Engineer: What is the target?

Analyst: It is dirigent protein 1-like from Typha, or possibly one domain of it. The site is a largely nonpolar surface of strands and loops.

Engineer: The target sequence is: MASISPIANLFFSFFFFFFFSSSSSFSSTYAYSTTIREPNNLPKEKMTHLHFFFHEIMAGPNATGAAVVMPPNEGSPFGGIGIVDDMIREGPETDSKLIGKCQGITFIANMEELEFTTLLNFALIDGEFAGSSLQVFGKARLGTIIERPVIGGTGEFRMARGYTISKMVATTAPELLILEYDVYVWHY

The starting design, a 68-residue minibinder, is: DDDEKEELLKLLANVQKYFKDVIQKLLEKLDKLDDDDPDDTEKAKRKIGFLRFIYKLLLQGLLDLIFN

The predicted pose of the binder on its target:
């Protein structure tokens, strides 16, 4: 049995170690972010005008809103919070085509005047924007012309900005709240 | 214009009657609940508070439509 020389063992061990050390130095790492300065691949911005009717059933067995936090002081609505799951329709008629949902919170943040503050998601289920949504935050005083900004969007409305104009319209039933909306949204 | 205002006044009267009747029925239900069912009592109180809140907002809105 011929023994391997101590020098041959050292050289073989050194070569093997160096070879594997070199391959391990090429291991990749993950990074959670990449920044692209001045991106040039965005589509041209476009403006979309939407016109629709918001329907809320405010009372009765089919009410679409619920109070979840009561006002802290008797006789004042200040601090009251509700949630809504309301319909978006093509027209003011209760049997007009359902094209979306308006879901979110409404609350009274004005100690002196009676008005909503609203945080709403307009989710479209019909037409070319089906599966897309708009986010709207702002004050709504019923009986006035109500302006609220579009603060974002999803799907076709990603990165959206714009505004909504809405107004209360007369209804055929006392439990219905119907708002006519014009939405002007800039998106890509 | 006068026809639209007359329709809005009729709607205002209907809203007043409807919400007063609904709230009254819930107040009668609340009076009949005993305290050993606190979840149902709390639900009834929340519904009454919500309806009073919504009723005030609707009345304000209709008055603004009629007179502004």
């Amino acid at each position: 049995m011929a023994s391997i020389s101590p020098i041959a063992n050292l050289f073989f061990s050194f070569f093997f170690f160096f070879f594997f050390s070199s391959s391990s130095s090429f291991s990749s790492t993950y990074a959670y972010s990449t920044t692209i300065r001045e991106p040039n691949n965005l589509p041209k911005e476009k403006m979309t005008h939407l016109h629709f009717f918001f329907h809320e059933i405010m009372a009765g067995p089919n009410a679409t809103g619920a109070a979840v936090v009561m006002p802290p002081n008797e006789g004042s609505p200040f601090g009251g919070i509700g949630i809504v799951d309301d319909m978006i329709r093509e027209g003011p008629e209760t049997d007009s085509k359902l094209i979306g949902k308006c879901q979110g919170i409404t609350f009274i943040a004005n100690m002196e005047e009676l008005e909503f503050t609203t945080l709403l998601n307009f989710a479209l289920i019909d037409g070319e924007f089906a599966g897309s949504s708009l986010q709207v935050f702002g004050k709504a005083r019923l009986g006035t012309i109500i302006e609220r900004p579009v603060i974002g969007g999803t799907g076709e409305f990603r990165m959206a900005r714009g505004y909504t104009i809405s107004k209360m319209v007369a209804t055929t039933a006392p439990e219905l709240l119907i708002l006519e909306y014009d939405v002007y949204v800039w998106h890509y | 214009d006068d026809d639209e205002k007359e329709e809005l006044l009729k709607l205002l009267a209907n809203v007043q009657k409807y919400f007063k009747d609904v709230i009254q029925k819930l107040l009668e239900k609340l009076d009949k609940l005993d305290d050993d069912d606190p979840d149902d009592t709390e639900k009834a109180k929340r519904k009454i508070g919500f309806l009073r809140f919504i009723y005030k907002l609707l009345l304000q809105g209709l008055l603004d439509l009629i007179f502004n």

How do they meet?

Analyst: Binder helix 1 lies along target A170 to E175, while helix 2 covers target residues including M58, L114, F116 and M168. All structures and outcomes here are unverified predictions from a structural model, not measurements. Each step makes a swap in the parent sequence, the best design so far, and is compared with it.

Engineer: Binder Y18, in helix 1, rests against target P174 and E175. What does Y18H do?

Analyst: It is predicted to bind worse, so Y18 stays. The model cannot place the variant reliably. Histidine's smaller, more polar ring may cover the proline less well.

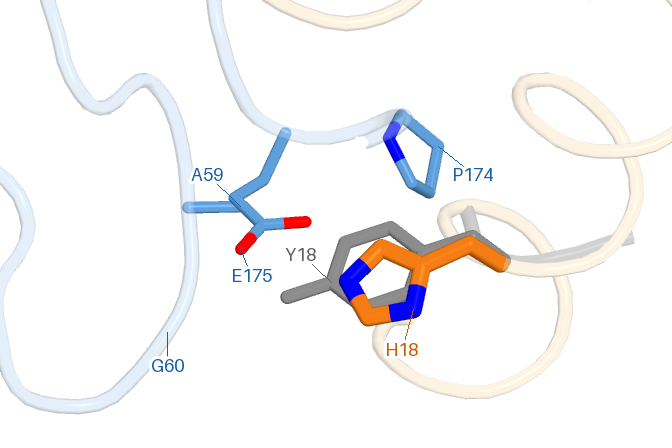
Y18H, overlaid on the parent's pose near target P174 and E175, with the old side chain gray, the new one orange and target residues blue. These views use one predicted model apiece and draw its polar contacts as dashes; only those that persist from model to model count as bonds in the text.

Engineer: In helix 2, binder L62 contacts target M168. How does L62F fare?

Analyst: The calculation disfavors it, and no dependable pose emerges. Phenylalanine is also hydrophobic, so the trouble may be fitting a larger, rigid ring against the methionine.

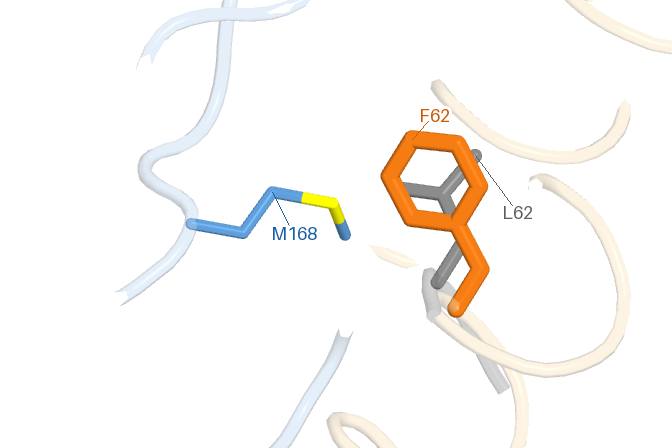
L62F beside target M168.

Engineer: And L62P, at that same contact with M168?

Analyst: It is expected to be a weaker binder, again with uncertain placement. Proline lacks a backbone NH and probably distorts the helix. The parent keeps L62.

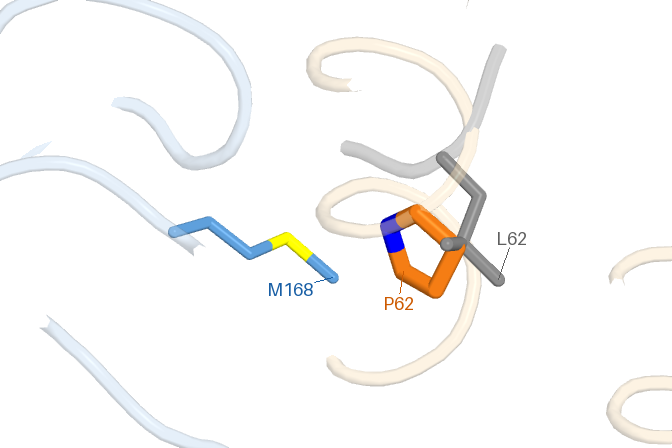
L62P, overlaid on the parent's pose near target M168.

Engineer: Binder G61 only grazes target L142, G143 and M168. What about G61K?

Analyst: It is less likely to bind, by the model, and is dropped. With no settled pose, I can only infer that a long, charged side chain is hard to accommodate where the helix passes close to nonpolar surface.

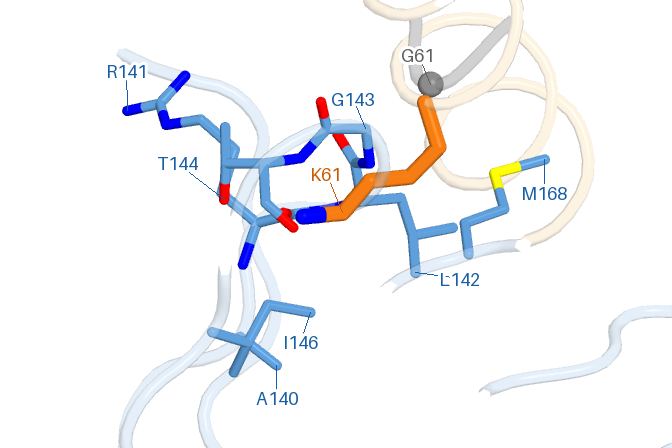
G61K, overlaid on the parent's pose near target L142, G143 and M168.

Engineer: Binder V15 sits against target P174. What happens with V15I?

Analyst: It is predicted to bind worse, so valine remains. The pose becomes unreliable. Isoleucine adds just one carbon, which suggests little spare room.

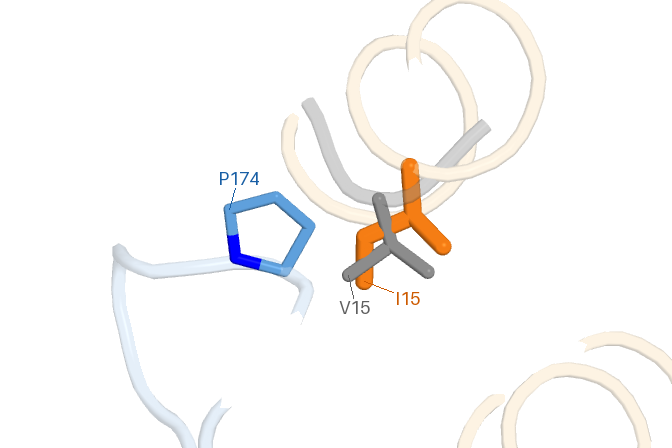
V15I beside target P174.

Engineer: Binder N14 makes only glancing contact with target P174. What about N14M?

Analyst: The calculation favors it, and it joins the parent sequence. M14 now lies against P174. A flexible, nonpolar chain probably suits the proline ring better than a short polar amide.

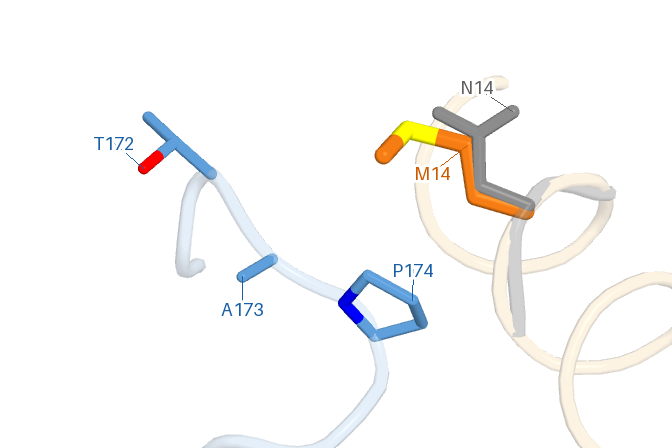
N14M near target T172, A173 and P174.

Engineer: Binder D64 lies against target G143. How does D64I do?

Analyst: It is expected to be a much weaker binder and is discarded. The model finds no trustworthy arrangement. Losing a negative charge near target R141 could matter, as could isoleucine's branching, but the contacts don't settle it.

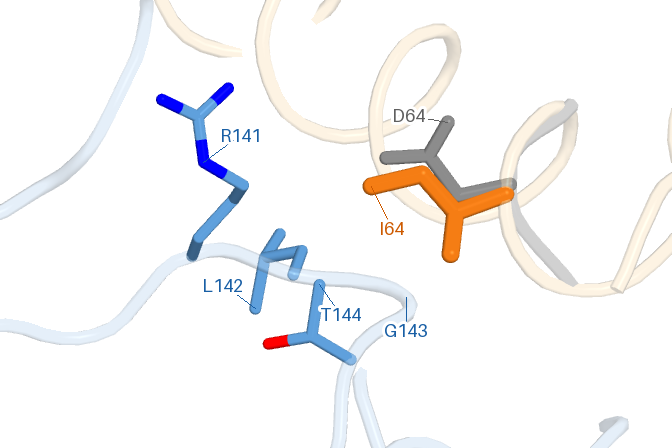
D64I, overlaid on the parent's pose near target R141 and G143.

Engineer: Binder F19 touches target A59. What does F19Y do?

Analyst: It is predicted to bind better and is carried forward. The ring still meets A59, and Y19 hydrogen-bonds to the backbone of target P174. That bond from the added hydroxyl probably outweighs a lost contact between binder L58 and target M58.

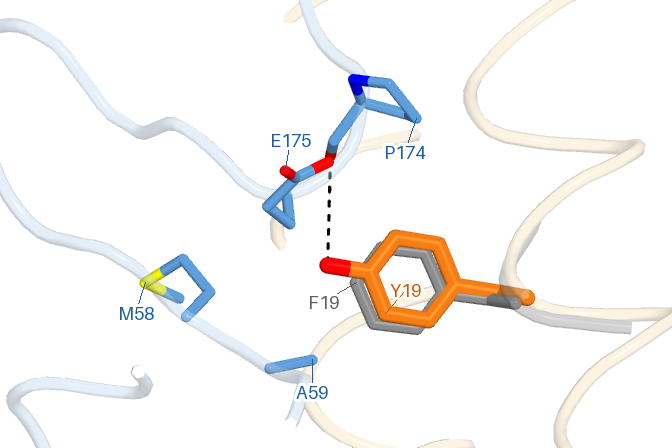
F19Y near target A59 and P174.

Engineer: In the current parent, binder L51 just brushes target A59. What about L51Y?

Analyst: It is more likely to bind, by the model, and becomes the parent. Y51 rests on A59 and hydrogen-bonds to the backbone of target G60, while binder Y19 gains packing against P174. Tyrosine seems to suit these loops, where small side chains leave the backbone accessible.

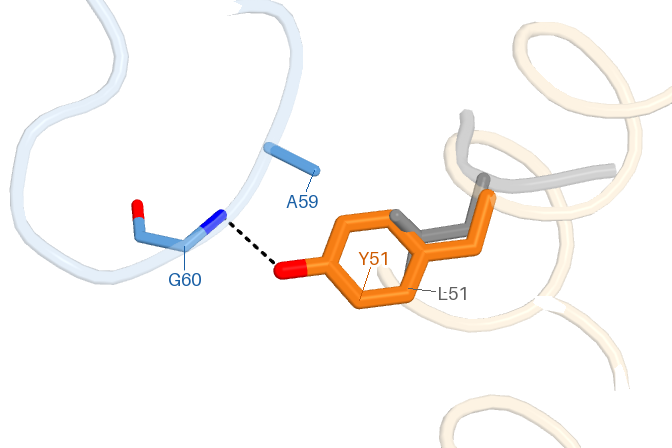
L51Y beside target A59 and G60.

Engineer: Binder Y19 now contacts A59 and P174 and bonds to the latter's backbone. What about Y19M?

Analyst: The calculation strongly disfavors it, so Y19 stays. No reliable pose results. Methionine has neither the ring nor the hydroxyl, and both losses may count.

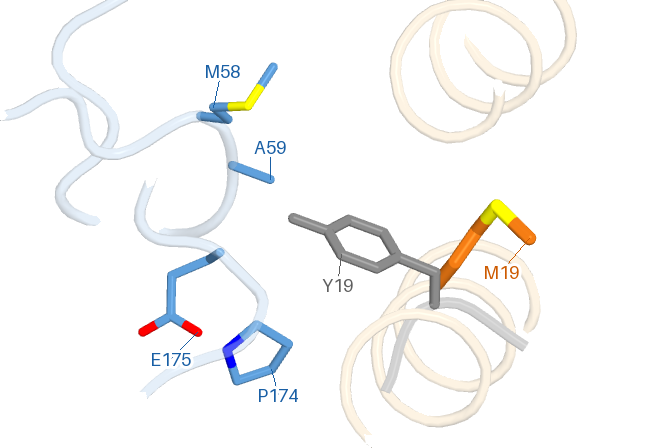
Y19M near target A59 and P174.

Engineer: Binder Y51 has its A59 contact and its bond to G60. How does Y51N fare?

Analyst: It is predicted to bind far worse, and Y51 is retained. Its placement is uncertain. Asparagine can hydrogen-bond, but is probably too short to reach G60 or cover A59.

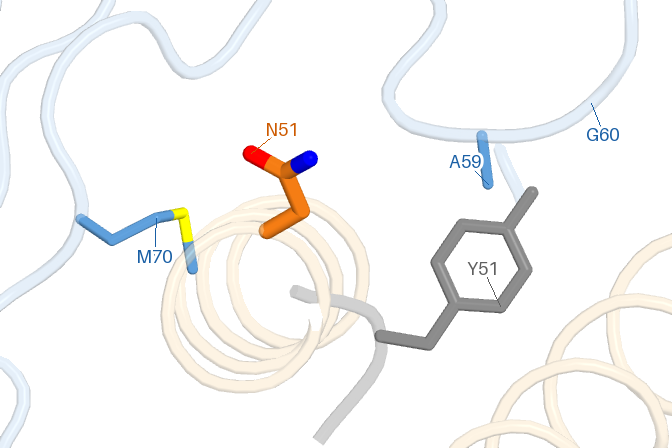
Y51N, overlaid on the parent's pose near target A59 and G60.

Engineer: Binder M14 currently lies against target A173 and P174. What does M14W do?

Analyst: It is much less likely to bind, by the model, so M14 stays. Tryptophan keeps those contacts and reaches target T172, but binder Y19 loses its packing on P174, and binder F53 loses target F116. The bulky ring may shift the whole binder, trading a local gain for losses elsewhere.

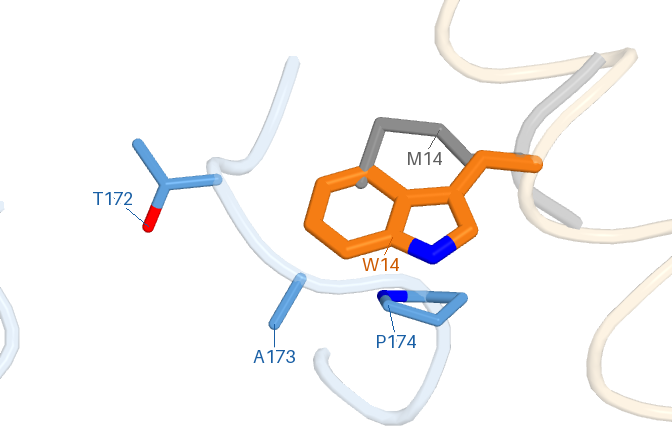
M14W near target T172, A173 and P174.

Engineer: Binder E7 has no consistent contact with the target. What about E7K?

Analyst: It is expected to be a stronger binder and enters the parent sequence. K7 only skims target A170, while binder M14 gains contact with T172. The charge reversal may help helix 1 settle, though these small changes don't clearly explain the result.

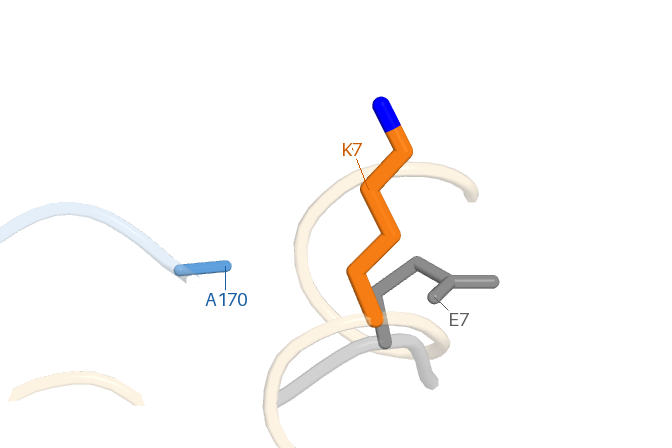
E7K near target A170.

Engineer: Binder L8 rests on target A170. How does L8V do?

Analyst: The calculation disfavors it, so L8 remains. Valine hardly reaches A170. Binder Y18 picks up contact with target E175, and binder D64 forms a salt bridge with target R141, but these apparently don't compensate for the shorter side chain.

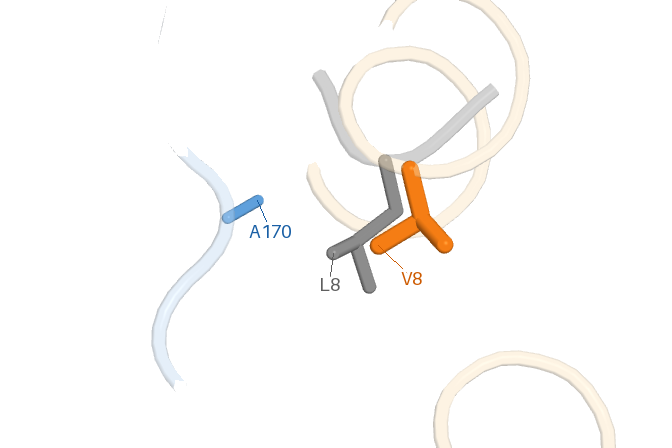
L8V beside target A170.

Engineer: Binder I54 contacts target M58. What happens with I54W?

Analyst: It is predicted to bind far worse and is dropped. W54 touches target M58 and F116, and binder L58 regains M58. However, binder Y19, F53 and L57 lose packing against target P174, L114 and L142, respectively. The large ring probably pushes its neighbors out of position.

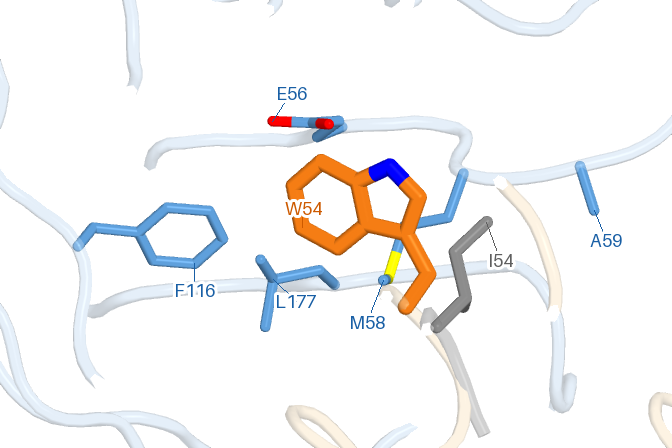
I54W near target M58 and F116.

Engineer: Which design comes out best overall?

Analyst: The one carrying E7K/N14M/F19Y/L51Y. It is expected to be a far stronger binder than the start, and its interface is modelled with confidence.

Its sequence is: DDDEKEKLLKLLAMVQKYYKDVIQKLLEKLDKLDDDDPDDTEKAKRKIGFYRFIYKLLLQGLLDLIFN

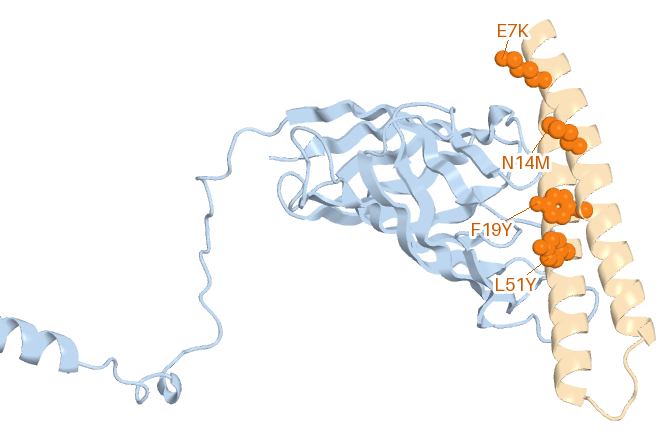
The final complex, with the target pale blue, the binder pale orange and the side chains that differ from the start as orange spheres.

Engineer: What does this target want from a binder?

Analyst: The predictions favor close-fitting nonpolar side chains, together with tyrosines at binder positions 19 and 51 that rest on target A59 and bond to the backbone of P174 and G60. In helix 1, they favor leucine's reach at 8 toward target A170, flexible M14, compact V15 and aromatic Y18 around target P174, and lysine over glutamate at 7.

In helix 2, they favor I54 against target M58, L62 against M168, glycine over lysine at 61 and aspartate over isoleucine at 64. Binder L11, F50, F53, L57 and L65 add hydrophobic contacts, and Q60 bonds to the backbone of target L114, though no swap tests these.

The predictions argue against extra bulk at 15, 54 or 62, tryptophan at 14, proline at 62, and smaller side chains at 8, 18, 19 or 51. A new contact may not help if it unseats others.